The target is a leucine-rich repeat domain-containing protein from Bacteroides salyersiae, possibly just one domain of it. The binding site spreads across the loops of successive repeats, mixing polar, charged and hydrophobic side chains.

Target sequence: MSGYGPFEGCNNLKKVVIGNGLTDLTGSIFQGKTNLTEVILGENITTIGSSCFMGCTGLEKITLPKKLRNINGAAFLGCSNLRTIEMPDSLRTLKDQVFEGCGNLQSIILADSLTGEIGNRAFYNCKSLTTITIPDKAESIGQYVFSGCSALEEIIIGNGVKSISGYGPFEGCNNLKKVVIGNGLTDLTGSIFQGKTNL

The binder is a nanobody of 120 residues, numbered sequentially along the chain rather than by an antibody scheme.

Starting design: EVQLVESGGGLVQAGGSLRLSCAASGFTLSEVQTYWYRQAPGKEREWVAAISPQRQANYADSVKGRFTISRDNSKNTVYLQMNSLKPEDTAVYYCNVYVDLPDGDEEKYWGQGTQVTVSS

The two are predicted to dock like this:
Amino acid sequence: MSGYGPFEGCNNLKKVVIGNGLTDLTGSIFQGKTNLTEVILGENITTIGSSCFMGCTGLEKITLPKKLRNINGAAFLGCSNLRTIEMPDSLRTLKDQVFEGCGNLQSIILADSLTGEIGNRAFYNCKSLTTITIPDKAESIGQYVFSGCSALEEIIIGNGVKSISGYGPFEGCNNLKKVVIGNGLTDLTGSIFQGKTNL
Amino acid sequence: EVQLVESGGGLVQAGGSLRLSCAASGFTLSEVQTYWYRQAPGKEREWVAAISPQRQANYADSVKGRFTISRDNSKNTVYLQMNSLKPEDTAVYYCNVYVDLPDGDEEKYWGQGTQVTVSS
Repeated sequence: MSGYGPFEGCNNLKKVVIGNGLTDLTGSIFQGKTNLTEVILGENITTIGSSCFMGCTGLEKITLPKKLRNINGAAFLGCSNLRTIEMPDSLRTLKDQVFEGCGNLQSIILADSLTGEIGNRAFYNCKSLTTITIPDKAESIGQYVFSGCSALEEIIIGNGVKSISGYGPFEGCNNLKKVVIGNGLTDLTGSIFQGKTNL
Repeated sequence: EVQLVESGGGLVQAGGSLRLSCAASGFTLSEVQTYWYRQAPGKEREWVAAISPQRQANYADSVKGRFTISRDNSKNTVYLQMNSLKPEDTAVYYCNVYVDLPDGDEEKYWGQGTQVTVSS
């Protein structure tokens, strides 16, 4: 199917209920549905595809399925009213730009099972986020991950993190007061905390 | 089979412009998030810009206001218009996509890169 998926033109879509038959939520399927406020996802979904809820500015909360392992690139980019997201314990990946522009997201608890790189710009401009813990199995922090997180006061970096990108992961985190760095990091690049006067 | 081919690089004086192209085969760029990255010698690969299926564009702060990403669906091609180029823009430029695979896997596809050199 061409275009932006099966709901192209459904601009007044307010509620979606997805049954238990799906394992993958197709990329871009709800992109730009600004009136979408209620999403009930089937219990067998393991992947939220790329850009799936991109630009869903009416979405204030979402409960992710218990079996979810992957949230692909930009899945919630621009969900500017998202305040609450219930993260499953099964989450394995967090890709680029997943929560970019989620300016009302106040807190998030990342699953201990999360591995690999925290994707580039994953929390870019999450202006209301105050604290975050990077779980021990995550291996690296990508570029600009917390750039623009102007309310961020505390970050705890888990023991599995071996590298943090030199490209602005904390740019604009001007309220950052406490950083706990776990045992895995062996090289702290000199510019990542540049200008952080409240540390 | 998925392929991305970049073109349009070259040598340009500071203040000049170039337009890069990323042509895709084996998938449809209008259905995925497409990225431009660059890598200068001795540095890690740096994110530059992204364009969504609905043409929403995002830029790294270092290029914002100077670079414009766009897509031509009829040619299955993404472009990077680079204006007001500076010597620090000198790098190999890569396009990249993430393609969703069954069972929640994701595959990254990279082009071979195109060299941009900005002389003072």

All structures and effects on binding are a computer model's estimates, not measurements. Each variant is made from, and compared with, the current lead, which is initially the starting design. Changes are always in the binder.

Is the G104L variant predicted to bind more tightly than the current lead?

Result: No, about as tightly. In CDR3, the G104 backbone hydrogen-bonds to target T47 and N70, whereas leucine only grazes target R69 and N70. Those bonds appear dispensable, and the lead stays.

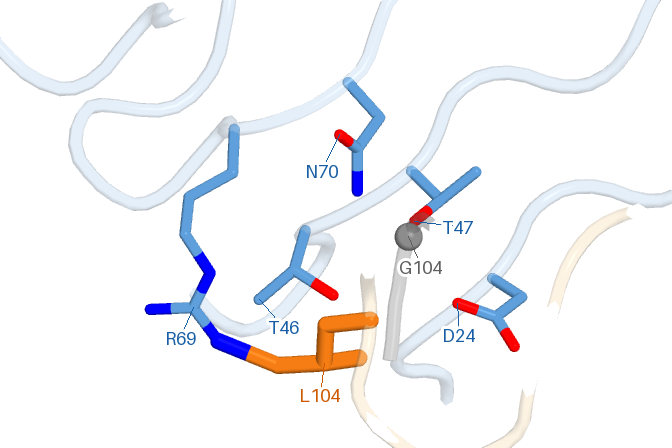
G104L near target T47, R69 and N70, with the old side chain gray, the new one orange and target residues blue. Dashes in these pictures mark polar contacts in a single prediction; a bond that most other predictions lack is treated as absent in the text.

Is the S52I variant expected to gain or lose affinity?

Result: Neither; predicted affinity is conserved. Serine and isoleucine at this CDR2 position both rest against target M54. Hydrogen bonds elsewhere come and go without net benefit, so the change is dropped.

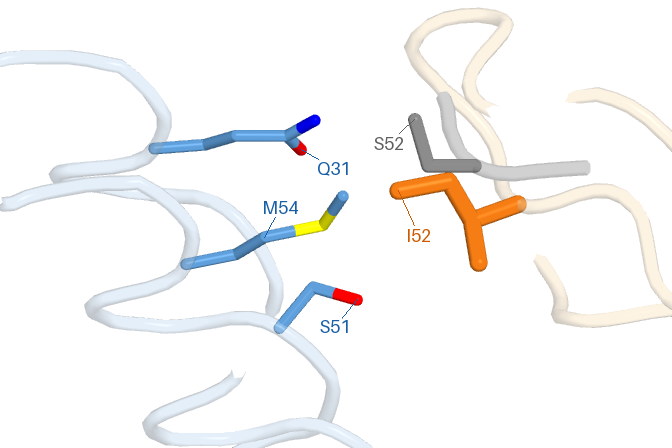
S52I with target Q31, S51 and M54.

Is P53I harmful or helpful to predicted binding?

Result: Neither, apparently. Proline in CDR2 lies against target Q31, while isoleucine leans on target Y4. One packing contact seems as good as the other, and proline stays.

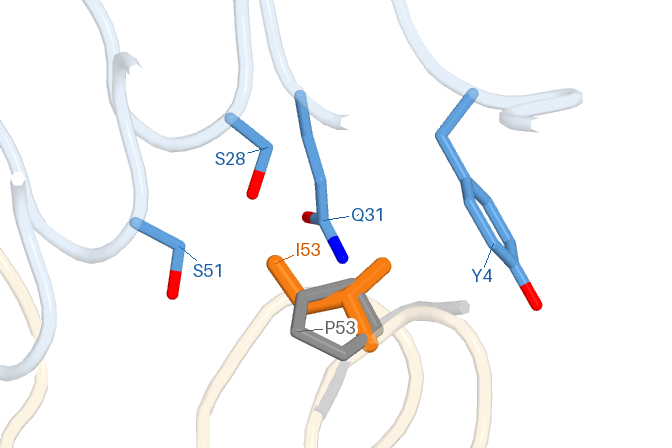
P53I with target Y4, S28 and Q31.

How is predicted binding affected by Q56F, N58T and Y59E together?

Result: Positively, and this variant becomes the current lead. All three changes lie in CDR2. Q56 packs against target M54, but phenylalanine covers both M54 and L77, plausibly a better match for these hydrophobic side chains. T58 hydrogen-bonds to target Q97, which asparagine only brushed. Position 59 skims target R121 before and after. No single change can be given the credit.

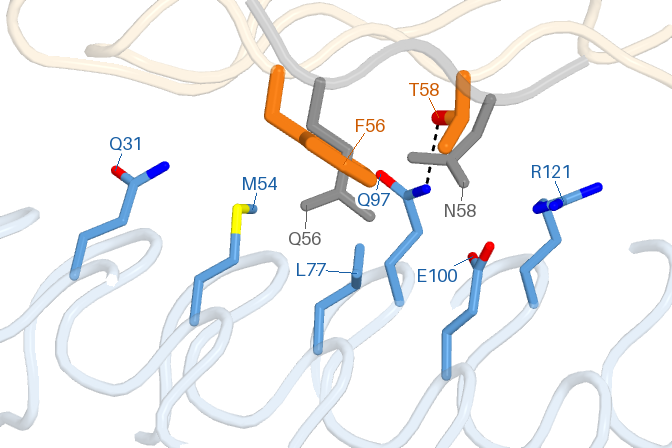
N58T and Q56F with target M54, L77, Q97 and R121.

Is the variant with S52K, Y98P and D103P predicted to bind more tightly than the current lead?

Result: No, far less tightly, and it is discarded. In the lead, S52 rests against target M54; in CDR3, Y98 lightly contacts target K95 and D96, and the D103 backbone hydrogen-bonds to target R69. The variant cannot be placed reliably, so its contacts are unknown. Lysine may crowd the interface, or the prolines may distort CDR3.

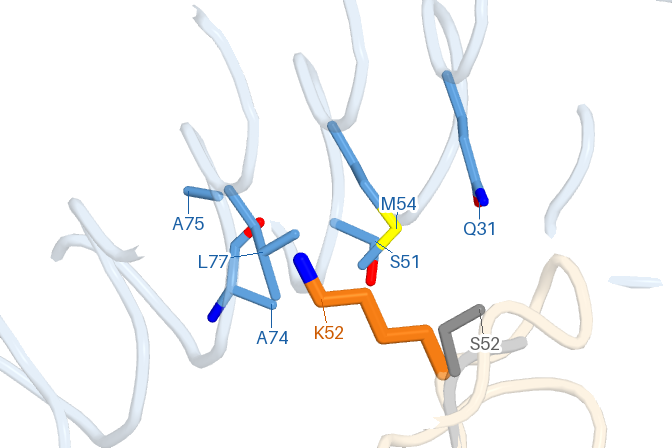
S52K, laid onto the earlier design's pose, with target Q31, S51 and M54.

Is the variant with Y35R, D100N and G104L expected to gain or lose affinity?

Result: It loses a great deal of predicted affinity and is set aside. In the lead, Y35 of CDR1 grazes target D96 and Q97, while D100 and G104 graze target N72 and N70, respectively. No dependable binding pose emerges for the variant. G104L was tolerated earlier, which casts suspicion on the other two changes without separating them.

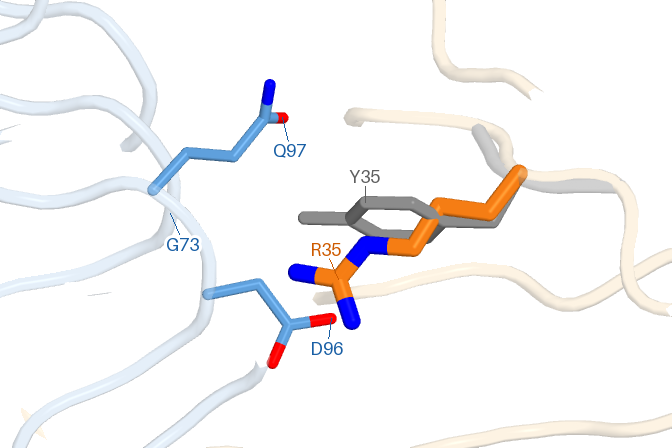
Y35R, laid onto the earlier design's pose, with target G73, D96 and Q97.

Is F56Y harmful or helpful to predicted binding?

Result: Neither, apparently. Tyrosine keeps phenylalanine's contact with target L77 but gives up the one with M54. The added hydroxyl seems to offer nothing, and F56 remains.

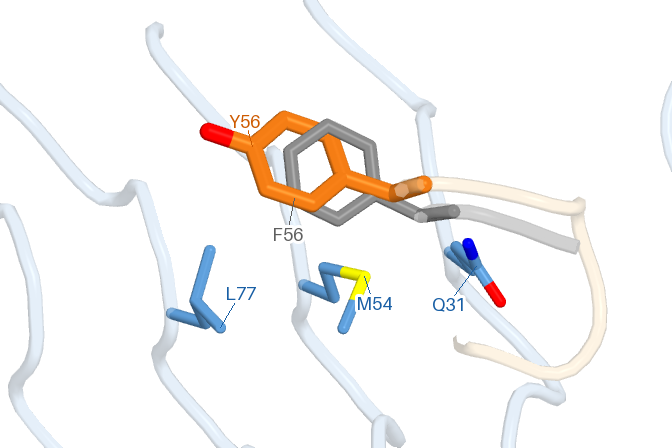
F56Y with target Q31, M54 and L77.

How is predicted binding affected by V32N?

Result: It isn't, really. Neither valine nor asparagine at this CDR1 position makes lasting contact with the target, which probably explains the indifference. The lead is unchanged.

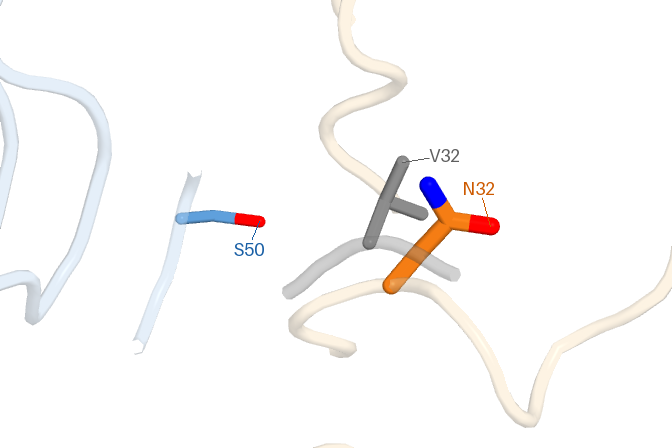
V32N with target S50.

Is the S30G variant predicted to bind more tightly than the current lead?

Result: No, about as tightly. S30 in CDR1 just reaches target S2 and G3, and glycine just reaches G3. Its side chain appears to contribute little, though serine is kept.

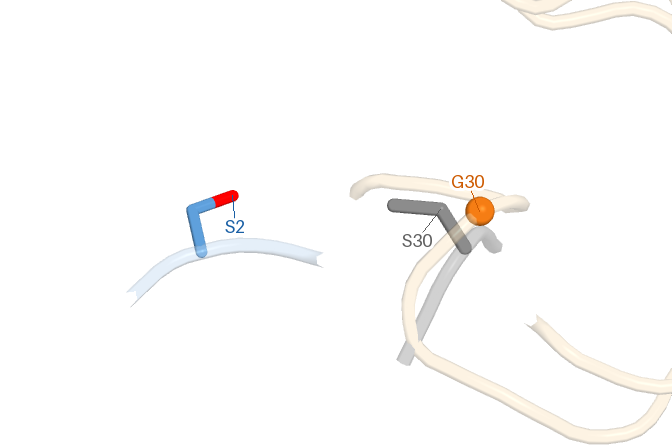
S30G with target S2.

Is the E59D variant expected to gain or lose affinity?

Result: Neither; predicted affinity is conserved. Both acidic residues make only glancing contact with target R121, with no salt bridge for the shorter side chain to disturb. E59 stays.

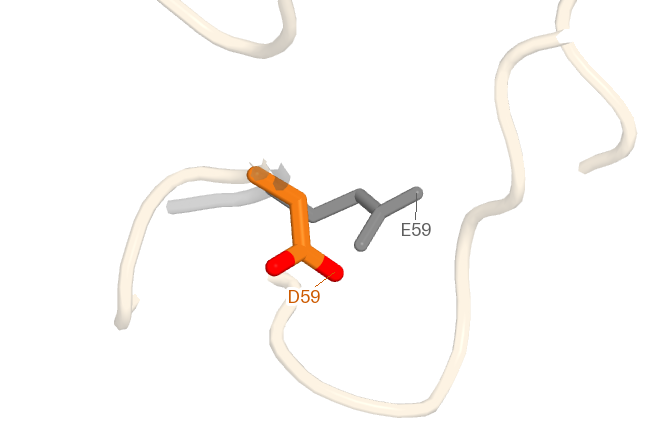
E59D, with no target residue close enough to be drawn.

Is P53D harmful or helpful to predicted binding?

Result: Neither, apparently. The lead's proline brushes target Y4, S28 and S51, whereas aspartate hydrogen-bonds to S28. The bond may merely repay the cost of taking a charged group away from water. The change is not adopted.

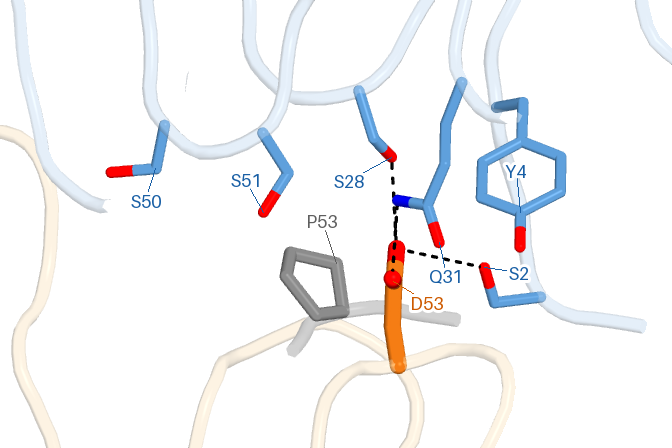
P53D with target Y4, S28 and S51.

How is predicted binding affected by Y35D, P53V and G104P together?

Result: Negatively, so the lead stands. Replacing Y35 with aspartate puts a negative charge beside target D96. V53, like proline, makes only light contacts, here with target S28 and S50. P104 settles against target R92, where glycine grazed N70. Binder Q33 also loses a hydrogen bond to target S51. Charge repulsion is a plausible cause, but these changes are not isolated.

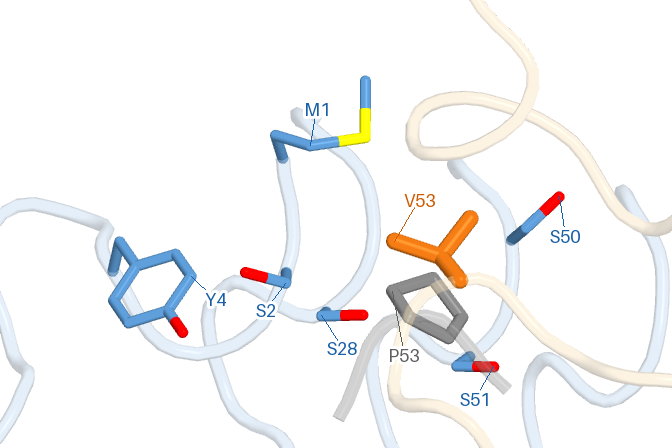
P53V with target Y4, S28, S50 and S51.

Is the Y35V variant predicted to bind more tightly than the current lead?

Result: No, less tightly, and Y35 is retained. Tyrosine touches target D96 and Q97 only lightly, yet valine holds no steady contact and the binder adopts a different pose. The ring may help seat the nanobody, which would also fit the predicted losses in the variants carrying arginine or aspartate here.

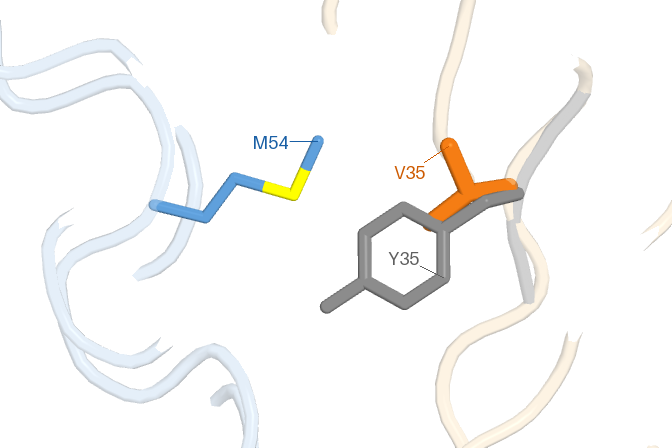
Y35V, with the old binder laid onto the new pose and target M54 drawn.

Is the variant with P53V, E59Y and G104L expected to gain or lose affinity?

Result: Neither; predicted affinity is conserved. V53 now fits against target Y4 and S28, and the Y59 backbone hydrogen-bonds to target R121, all of which the old residues only brushed. L104 remains peripheral, near target T47 and N70. Binder D100 also gains hydrogen bonds to target S50. Extra contacts evidently need not add up to an improvement, and none of these changes is kept.

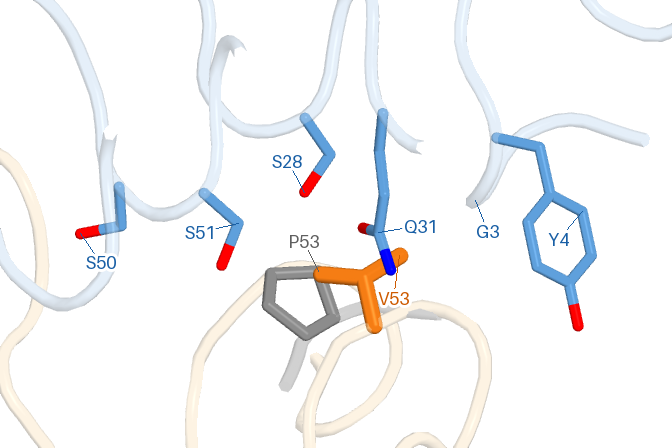
P53V with target Y4, S28 and Q31.

Is G104D harmful or helpful to predicted binding?

Result: Neither, apparently. Where glycine hardly meets target N70, aspartate makes a backbone hydrogen bond to it and salt bridges with target R69 and R92. The contacts do not explain the tie, though salt bridges exposed to water often contribute little. Glycine stays.

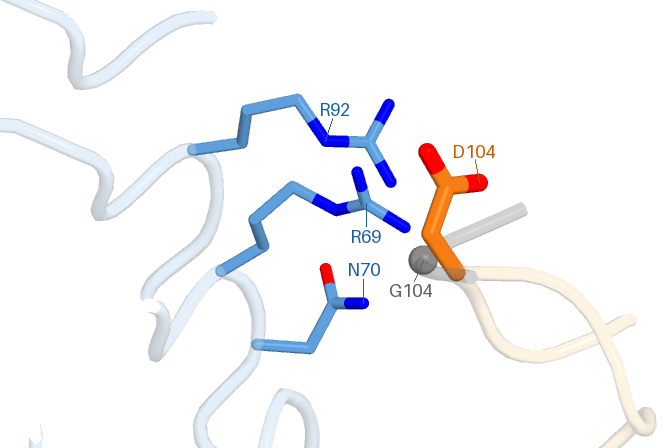
G104D with target R69, N70 and R92.

How is predicted binding affected by F56W?

Result: It isn't, really. Tryptophan keeps the contact with target L77 and trades M54 for G55 and G78. All three aromatic residues seem to serve about equally well, and phenylalanine is retained.

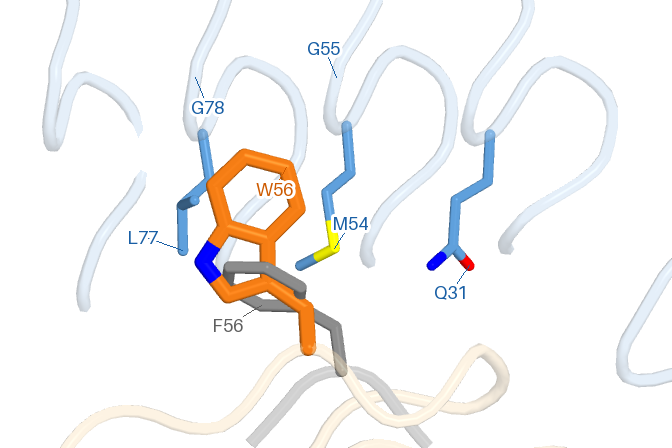
F56W with target M54, G55, L77 and G78.

Is the Q54K variant predicted to bind more tightly than the current lead?

Result: Yes, more tightly, making it the current lead. Q54 in CDR2 lies against target Q31. Lysine preserves that packing and adds a salt bridge with target E8. The attraction presumably outweighs repulsion from nearby target K33.

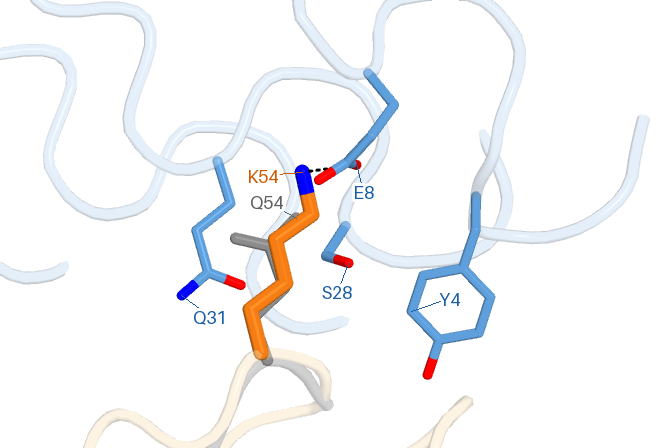
Q54K with target Y4, E8 and Q31.

Is the Q33L variant expected to gain or lose affinity?

Result: It gains predicted affinity and takes over as the current lead. Q33 in CDR1 hydrogen-bonds to target S51 and Q97 and touches A74. Leucine gives up those bonds and nestles against target G73 and A74, while binder Y98 gains a hydrogen bond to the backbone of target D96. The small, nonpolar patch probably suits a hydrophobic side chain better than an amide.

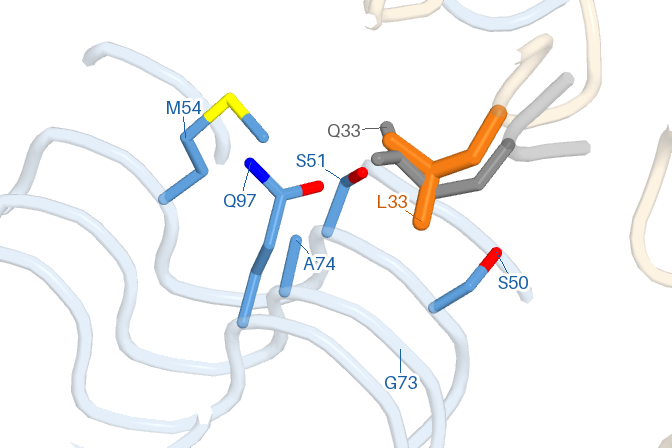
Q33L with target S51, G73, A74 and Q97.

The best design overall carries Q33L, Q54K, Q56F, N58T and Y59E. It is predicted to bind far better than the starting design, with a confidently modelled interface.

Final design: EVQLVESGGGLVQAGGSLRLSCAASGFTLSEVLTYWYRQAPGKEREWVAAISPKRFATEADSVKGRFTISRDNSKNTVYLQMNSLKPEDTAVYYCNVYVDLPDGDEEKYWGQGTQVTVSS

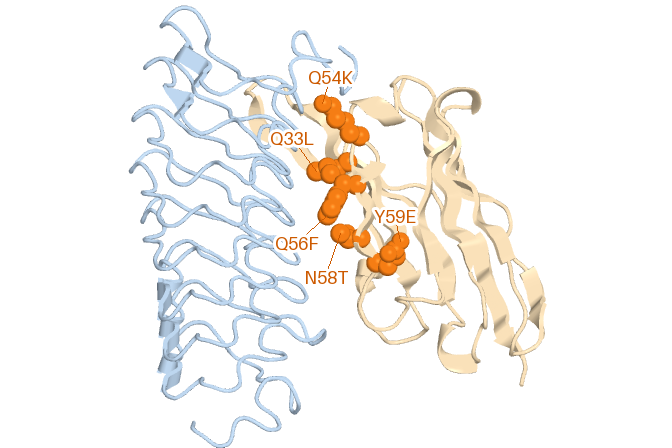
The whole final complex, with the target pale blue, the binder pale orange and side chains that differ from the start as orange spheres.

For this target, the predictions favor a hydrophobic residue at binder position 33 against target G73 and A74, and a long, positive one at 54 reaching target E8. They also favor an aromatic ring at 56 over target L77 together with threonine at 58 bonding to target Q97, although those changes arrived as a group. Tyrosine is preferred at 35, where it hydrogen-bonds to target Q97 in the final model.

The unchanged framework supplies much of the remaining interface: Y37 bonds to target D96 and N120, while binder residues 44 to 47 meet target R121, Q143 and S165 to Y167. In CDR3, Y98, D105, E106 and K108 engage target K95 and D96.

The changes tried at binder positions 30, 32, 53, 59 and 104 bring no predicted gain by themselves. The predictions argue against replacing Y35 with a small or charged residue, and against combining lysine at 52 with prolines at 98 and 103.